Researcher: The target is a bacterial pentapeptide repeat-containing protein, possibly one domain of it.

Its sequence is: MSKIITPRLLKSWGACSEGYEGFCRLFPEGADLKTATDGLIADGHMSWAEWLFNHARSSGDFAAETAEGFLNTGDQNTGDQNTGHRNTGDQNTGHRNTGHRNTGHLNT

The starting minibinder, of 86 residues, is: SNYDDYTPEEYKVADQLAALGNTFNKMYDSKDKKKYKKIVLKQIKDLRKDIKKLAKDPKSKAVVAIQKRKFDRLRDISLRFIKKNE

Predicted starting complex, target first:
Amino acid sequence: MSKIITPRLLKSWGACSEGYEGFCRLFPEGADLKTATDGLIADGHMSWAEWLFNHARSSGDFAAETAEGFLNTGDQNTGDQNTGHRNTGDQNTGHRNTGHRNTGHLNT
Amino acid sequence: SNYDDYTPEEYKVADQLAALGNTFNKMYDSKDKKKYKKIVLKQIKDLRKDIKKLAKDPKSKAVVAIQKRKFDRLRDISLRFIKKNE
């Protein structure tokens, strides 16, 4: 079972009040990292999703969930997948975003 | 590894998925989201069709599993984003 991002965990990571309240509205009982990042992106909060992902990665407690890189619809942090053929380009820091560019690349 | 021995048909699907991701990013960042919505919806339709076609080849089973999982996720995000921004 995947680890759950809880409101308590967000506070321990120093979430700002706007991001914290938005997360709690979307995920009042928490969510696993994938569900949380996908929902935040879909809700128009890409930067919150990237913030969340980066803190989860830095915590060390989400190693499996973060191995593929942020916006992991196509990214593999291990380098064993490109979303495009020989699409080494680019903004894959693990080159496994589904495009050449992570959506949070410019904001974080 | 950074490189896989995909067949041309498998690479086509992988390239379509990358293109969808790029278009979603442009839509997300754009003040004129309606322009990109049309492109995203067409890319979703075309990619779904090509994944189904690729799935008919049992030799592509592993690639289809990977590409379909990634596509389903990106499609879900894209459609939810589009609906929120209507």
């Amino acid at each position: 079972m995947s680890k759950i991002i809880t409101p308590r965990l967000l506070k321990s990571w120093g979430a700002c009040s706007e991001g914290y309240e938005g997360f709690c509205r979307l995920f009042p009982e928490g969510a696993d990292l994938k569900t949380a990042t996908d929902g935040l992106i879909a809700d128009g909060h890409m930067s919150w999703a990237e913030w969340l992902f980066n803190h989860a990665r830095s915590s060390g407690d989400f190693a499996a969930e973060t191995a593929e890189g942020f916006l992991n619809t196509g990214d593999q942090n291990t380098g064993d997948q490109n979303t495009g053929h020989r699409n080494t380009g680019d903004q894959n820091t693990g080159h496994r975003n589904t495009g050449h560019r992570n959506t949070g690349h410019l904001n974080t | 590894s950074n490189y896989d021995d995909y067949t041309p048909e498998e690479y086509k699907v992988a390239d379509q998925l990358a293109a969808l991701g790029n278009t979603f990013n442009k839509m997300y960042d754009s003040k004129d989201k309606k322009k990109y919505k049309k492109i995203v919806l067409k890319q979703i339709k075309d990619l779904r069709k090509d994944i189904k076609k690729l799935a008919k080849d049992p030799k592509s089973k592993a690639v289809v599993a990977i590409q379909k999982r990634k596509f389903d996720r990106l499609r879900d995000i894209s459609l939810r984003f589009i609906k929120k921004n209507e």

What site does it occupy?

Modeller: A target helix bearing Asp38, Ile41 and Asp43, and loops around Gly44 and Gly74. The binder faces them with its first and third helices. All structures and binding effects here come from computation, not measurement.

Researcher: What happens with the binder substitutions Tyr11 to Lys, Asn25 to Phe and Ile66 to Lys?

Modeller: The variant ranks better and becomes the reference, the design that further substitutions build on. In the first helix, Asn25 only grazes target Leu71, whereas Phe25 rests against target Met46, Leu71 and Arg86. In the third, Lys66 adds a salt bridge to target Asp75. Position 11 loses target His85, and the binder shifts. Covering hydrophobic surface and pairing charges may both help.

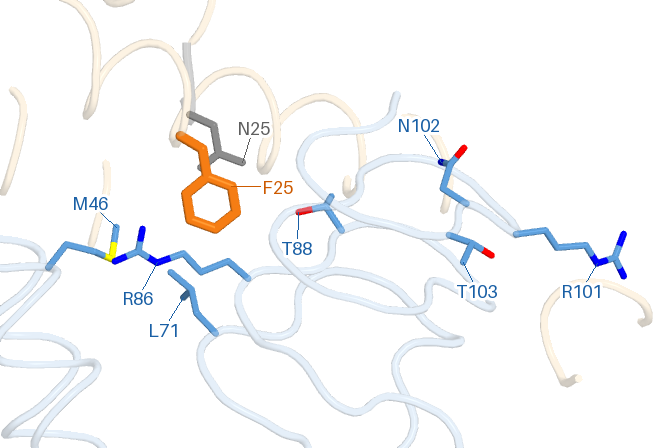
Asn25 to Phe, with the old side chain gray, the new one orange, and target residues including Met46, Leu71 and Arg86 blue. Only one of the repeated predictions is pictured each time, with dashes for its possible hydrogen bonds; the discussion ignores those that don't recur across predictions.

Researcher: And Gly21 to Pro, Phe25 to Glu and Lys66 to Arg?

Modeller: The modelled interface deteriorates, so the reference stays. Of the phenylalanine's target partners, Glu25 keeps only Met46, and Arg66 touches target Asp75 without the salt bridge. A carboxylate probably suits the hydrophobic patch poorly, and proline may distort the first helix.

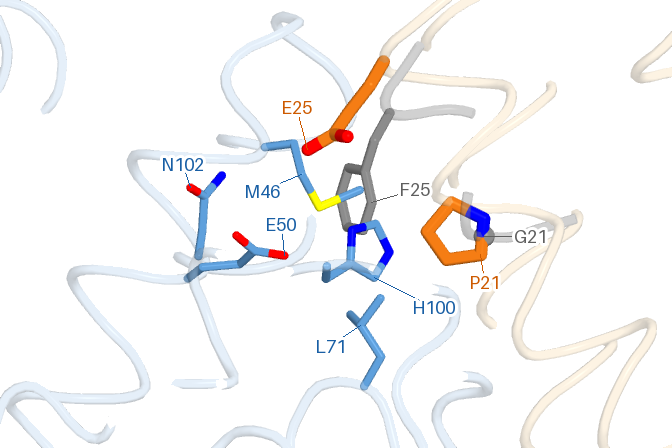
Phe25 to Glu and Gly21 to Pro near target Met46 and Leu71, with the old binder overlaid on the new pose.

Researcher: What about Asn2 to Gly, Lys70 to Phe and Ile77 to Tyr?

Modeller: They are predicted to be severely damaging. The binder cannot be placed reliably, so only the old contacts offer clues. In its third helix, Lys70 hydrogen-bonds to the target's Gly74 backbone and pairs with its Asp75, and phenylalanine can do neither. Ile77 lies against target Asp38 and Ile41, where tyrosine may be too bulky.

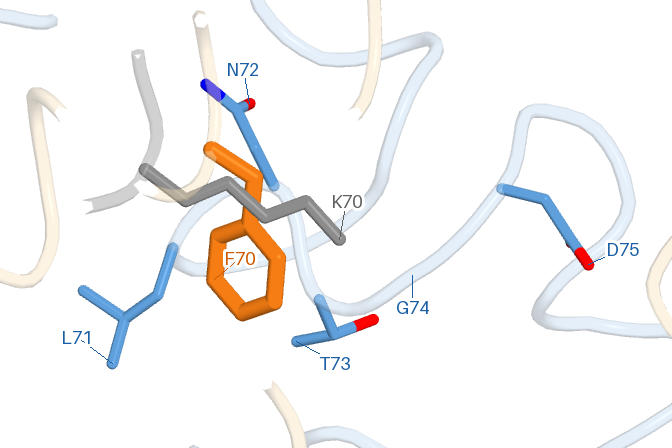
Lys70 to Phe beside target Gly74 and Asp75.

Researcher: How do Arg73 to Glu and Leu74 to Pro fare?

Modeller: The variant ranks far worse. Arg73 forms a salt bridge with target Asp38, while Glu73 puts a negative charge beside that acid. Pro74 does contact target Thr73, but proline lacks the backbone hydrogen that a helix needs. Repulsion and a distorted third helix are both plausible causes.

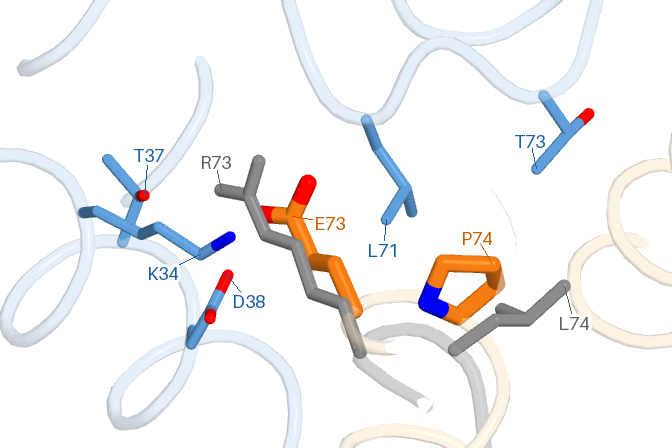
Arg73 to Glu and Leu74 to Pro with target Lys34, Asp38 and Thr73.

Researcher: And Arg69 to Glu with Lys84 to Glu?

Modeller: The pair is predicted to destabilize the complex greatly. The third helix loses its salt bridges from Arg69 to target Glu68 and from Lys84 to target Asp43. Glu69 finds no lasting partner, and Glu84 sits near the like-charged Asp43. These target acids appear to want positive partners.

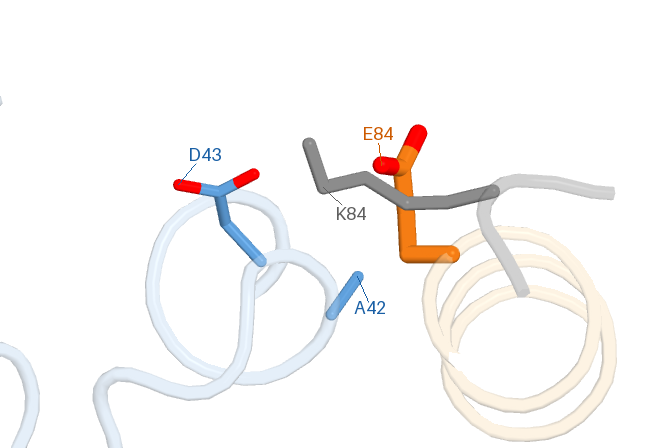
Lys84 to Glu beside target Ala42 and Asp43.

Researcher: What comes of Tyr6 to Leu, Ala18 to Asp and Asn22 to Gln?

Modeller: They are predicted to be tolerated, with no gain, and are not kept. Hydrogen bonds from Tyr6 to target Asp75 and from Asn22 to target Thr98 disappear, as does Ala18's contact with target Thr88. Asp18 and Gln22 only brush target His85. The binder resettles with Lys70 against target Thr73, which may compensate.

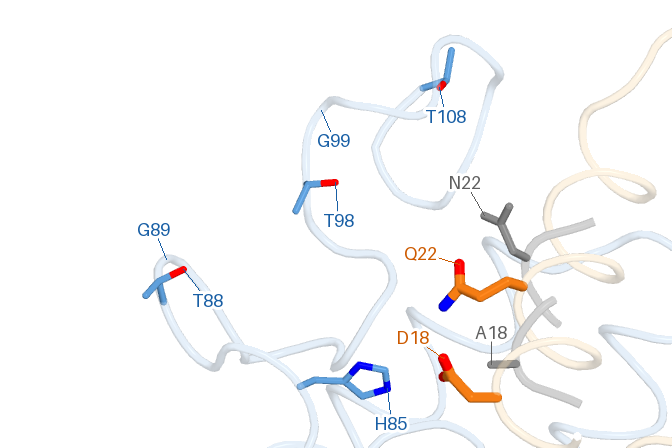
Ala18 to Asp and Asn22 to Gln near target His85, Thr88 and Thr98.

Researcher: And Leu17 to Trp, Phe25 to Leu and Leu74 to Phe?

Modeller: The ranking hardly moves, and the reference stands. Leu25 keeps target Leu71 but loses Met46 and Arg86. Meanwhile Trp17 and Phe74 turn glancing contacts with target Thr73 into fuller ones, and binder Tyr28 and Arg73 gain hydrogen bonds to the target backbone. These gains may offset the smaller side chain at 25.

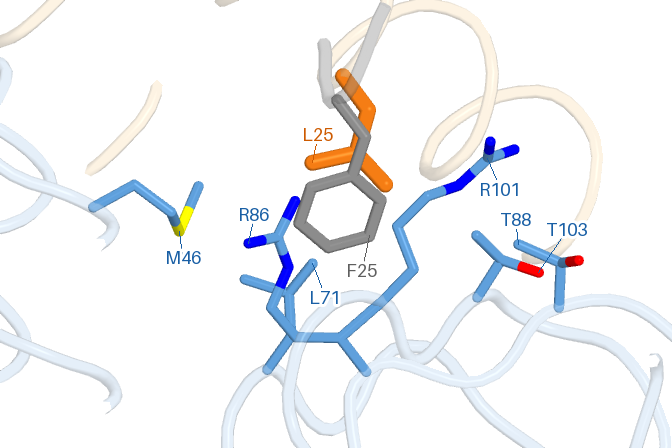
Phe25 to Leu with target Met46, Leu71 and Arg86.

Researcher: What about Met27 to Leu and Leu74 to Ile?

Modeller: The modelled interface improves, and both substitutions enter the reference. Leu74 merely skims target Thr73, while Ile74 sits against it, perhaps because branching nearer the backbone fits the threonine better. Position 27 has no persistent target contact before or after, although an effect within the binder remains possible.

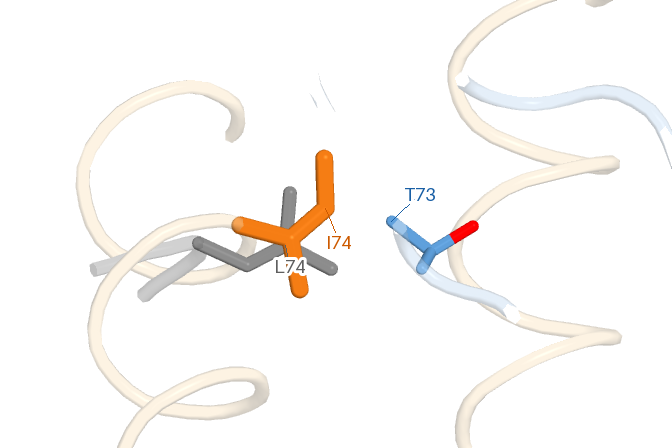
Leu74 to Ile beside target Thr73.

Researcher: How do Asn22 to Asp and Phe24 to Val compare with that?

Modeller: They rank far worse. Phe24, in the first helix, leans on target Ile41, which the shorter valine does not hold. The binder shifts, and its Tyr28 trades hydrogen bonds to the target backbone at Gly44 and Met46 for bonding at Ile41. Position 22 has no lasting contact in either design, so the missing ring is the likelier cause.

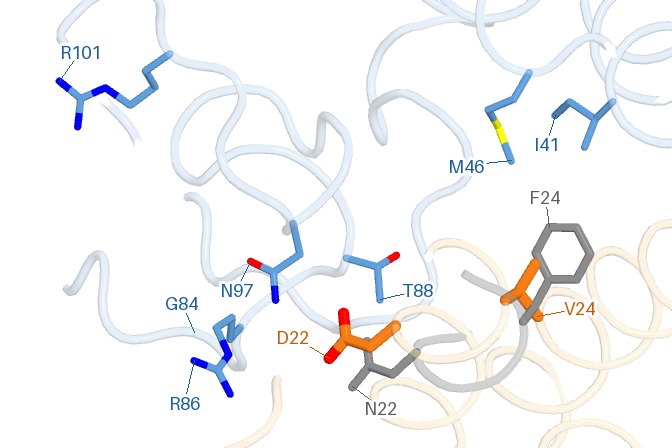
Asn22 to Asp and Phe24 to Val with target Ile41, Met46 and Arg86.

Researcher: And Ile77 to Ser with Phe81 to Tyr?

Modeller: The modelled interface deteriorates sharply. Ser77 hydrogen-bonds to target Asp38 but gives up isoleucine's packing against that residue and target Ile41. The ring at 81 moves from target Ala42 to Ile41 as the binder repositions. New contacts elsewhere apparently cannot replace the original hydrophobic fit between the helices.

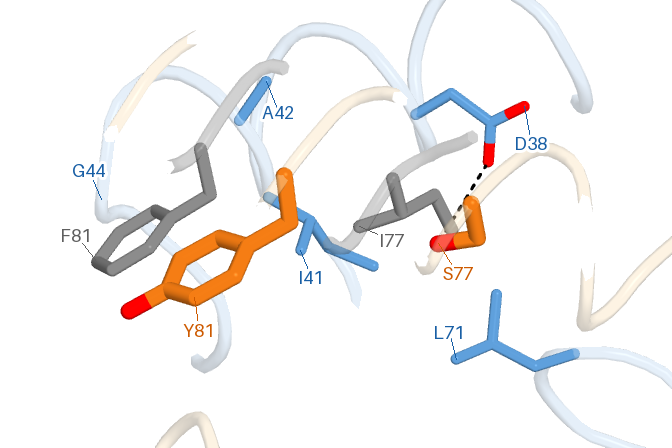
Ile77 to Ser and Phe81 to Tyr with target Asp38, Ile41 and Ala42.

Researcher: What do Gln67 to Ser and Arg75 to Glu do?

Modeller: The variant ranks about level, leaving the reference in place. Ser67 drops glutamine's hydrogen bond to target Asp75, and binder Ile74 loses target Thr73, so neither contact seems essential. Position 75 does not engage the target with either charge.

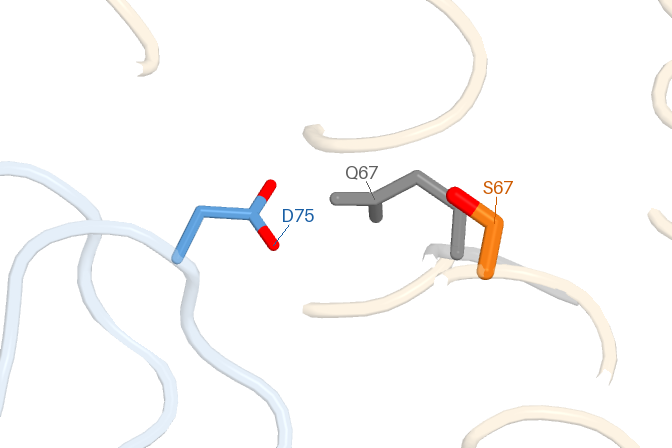
Gln67 to Ser beside target Asp75.

Researcher: And Phe25 to Asn, Gln67 to Glu and Glu86 to Asp?

Modeller: These are predicted to destabilize the complex. In this reference Phe25 nestles among target Met46, Leu71, Thr83 and Leu106, a patch that the small, polar asparagine scarcely reaches. Glu67 replaces a hydrogen bond to target Asp75 with a like charge. Either could contribute, while position 86 stays out of the interface.

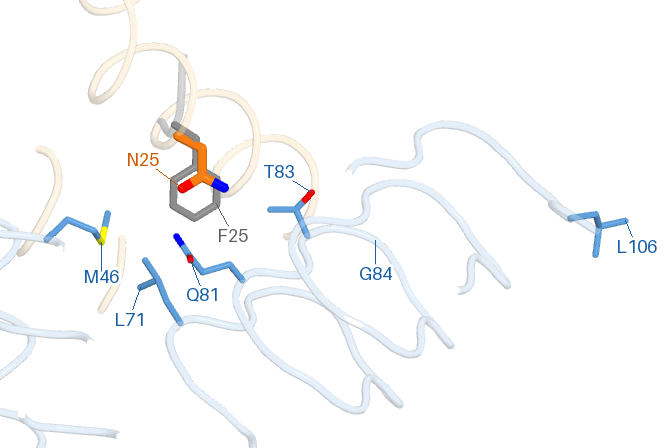
Phe25 to Asn with target Met46, Leu71, Thr83 and Leu106.

Researcher: What about Thr7 to Ser, Gln43 to Glu and Arg75 to Glu?

Modeller: They are predicted to be neutral and are not carried forward. They lie in the binder's opening loop, second helix and third helix respectively. None holds a target contact before or after, which probably explains the indifference.

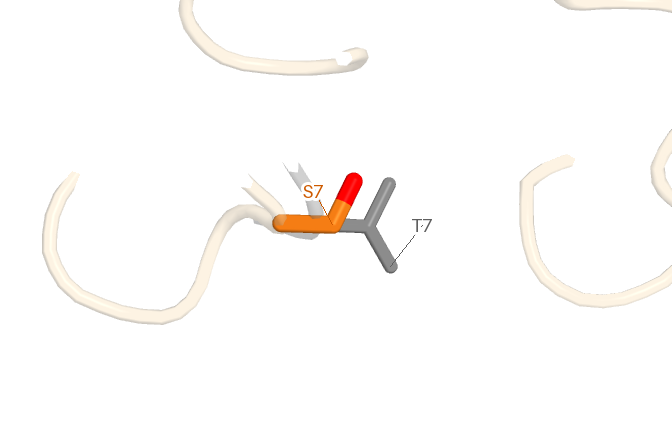
Thr7 to Ser, with no target residue near enough to draw.

Researcher: And Phe24 to Leu with Lys70 to Val?

Modeller: That variant ranks far worse, and no reliable bound arrangement emerges. Valine's side chain cannot reproduce lysine's hydrogen bond to the target's Gly74 backbone, and leucine may cover target Ile41 less well than phenylalanine. Both positions figure in earlier large setbacks, but their shares cannot be separated.

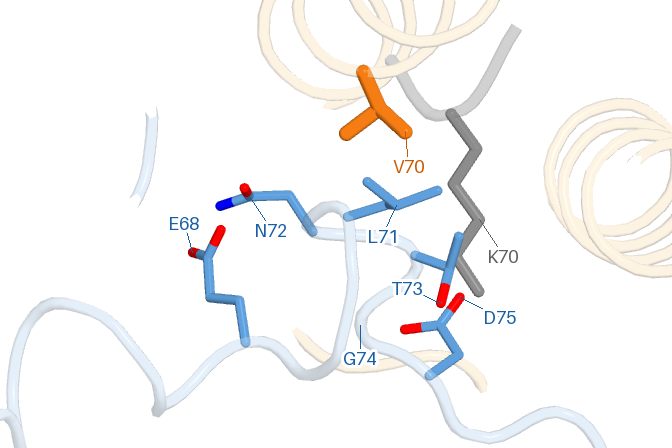
Lys70 to Val near target Thr73, Gly74 and Asp75.

Researcher: How about Gln67 to Ser, Asp72 to Glu and Glu86 to Gln?

Modeller: The set is predicted to be tolerated, without displacing the reference. Ser67 again gives up the bond to target Asp75, and binder Phe25 slips off target Thr83, at no evident cost. Positions 72 and 86 remain without target partners.

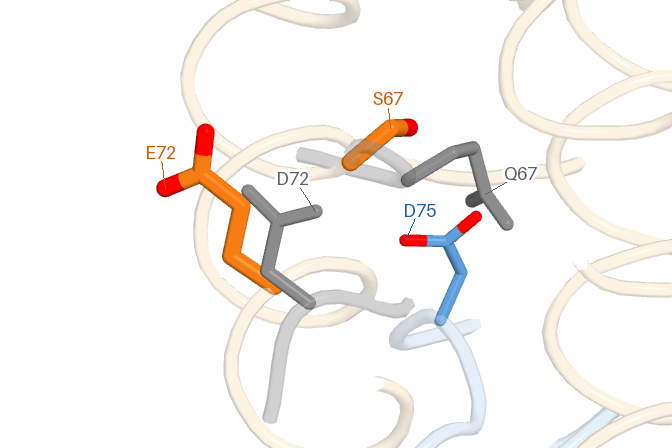
Gln67 to Ser and Asp72 to Glu with target Asp75.

Researcher: And Tyr3 to Val, Ala18 to Ile and Lys66 to Arg?

Modeller: The ranking is essentially unchanged, so the reference stays. Val3 loses tyrosine's contact with target His100, while the larger Ile18 reaches target Gly74 in a shifted pose. Arg66 keeps the salt bridge to target Asp75 this time, suggesting that either positive residue can serve there.

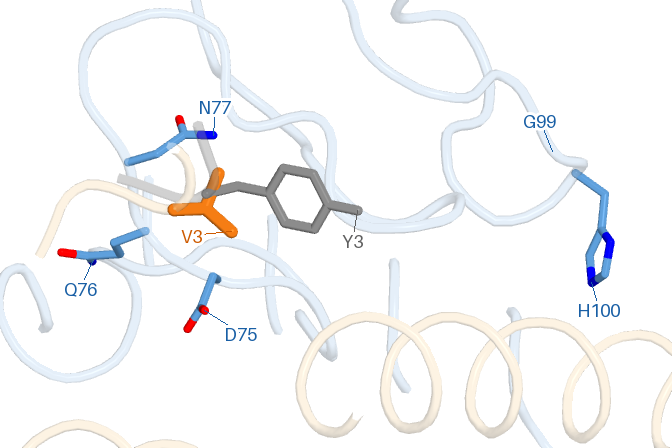
Tyr3 to Val near target Asp75, Asn77 and His100.

Researcher: What happens with Lys70 to Met, Arg73 to Gln and Phe81 to Arg?

Modeller: Together they are predicted to be highly damaging. Met70 lies against target Asn72 and Thr73 but loses the bond to the Gly74 backbone. Gln73 hydrogen-bonds to target Asp38, forfeiting the salt bridge and a bond to target Thr37. Arg81 bonds to the backbone of target Ala42 in place of the ring's packing. All still touch the target, but seemingly with less suitable chemistry.

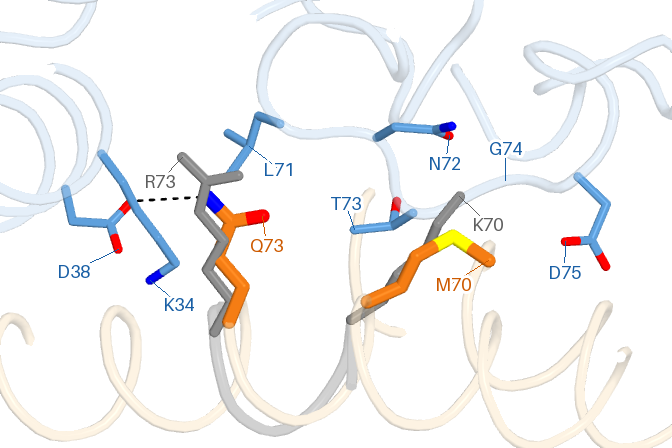
Lys70 to Met and Arg73 to Gln with target Asp38, Asn72, Thr73 and Gly74.

Researcher: And Asp4 to Glu, Phe25 to His and Ile77 to Leu?

Modeller: The variant ranks far worse. The more polar His25 touches target Leu71 and Gln81 but loses Met46, Thr83 and Leu106. Leu77 keeps isoleucine's partners, yet nearby binder Phe81 leaves target Ala42. A new salt bridge from Glu4 to target Arg86 apparently cannot make up for the lost packing.

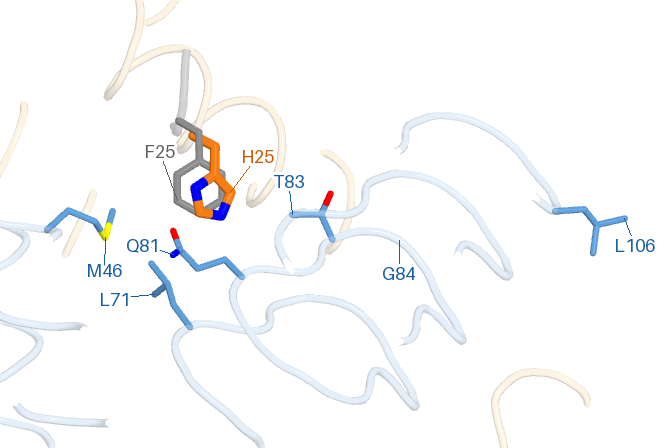
Phe25 to His with target Met46, Leu71, Gln81 and Leu106.

Researcher: Which design is best overall?

Modeller: The one carrying Tyr11 to Lys, Asn25 to Phe, Met27 to Leu, Ile66 to Lys and Leu74 to Ile. It ranks far better than the start, and its interface is predicted with confidence.

Its sequence is: SNYDDYTPEEKKVADQLAALGNTFFKLYDSKDKKKYKKIVLKQIKDLRKDIKKLAKDPKSKAVVAKQKRKFDRIRDISLRFIKKNE

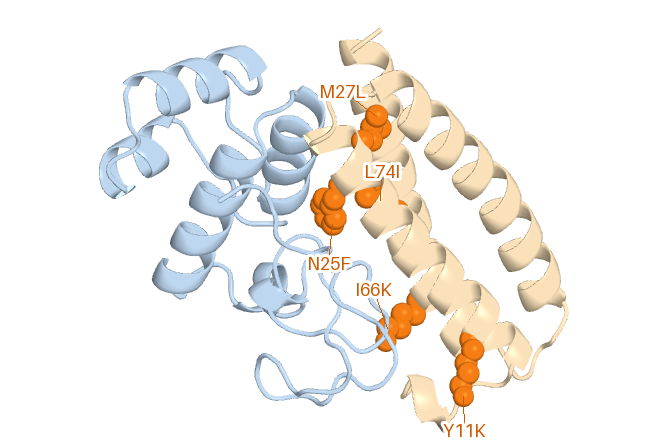
The final complex, with the target pale blue, the binder pale orange, and side chains that differ from the start as orange spheres.

Researcher: What does this target want from a binder?

Modeller: Substitutions come in groups here, so each position's role is an inference. On the binder's first helix, the predictions favor Phe24 against target Ile41 and a hydrophobic residue at 25, such as phenylalanine, over target Met46 and Leu71. Binder Tyr28 bonds to the neighbouring target backbone, though no variant tests it.

On the third helix, they favor positive side chains at 66, 69, 73 and 84, facing target Asp75, Glu68, Asp38 and Asp43 respectively, with Lys70 bonding to the target's Gly74 backbone. Between these, Ile74, Ile77 and Phe81 supply hydrophobic contact with target Thr73, Ile41 and Ala42.

The predictions leave latitude in the binder's opening loop and at its positions 43, 72 and 75, and they accept serine at 67. They disfavor acids facing the target's acids, proline within the helices, replacing Lys70, and shrinking Phe24 or putting polar side chains at 25, 77 or 81.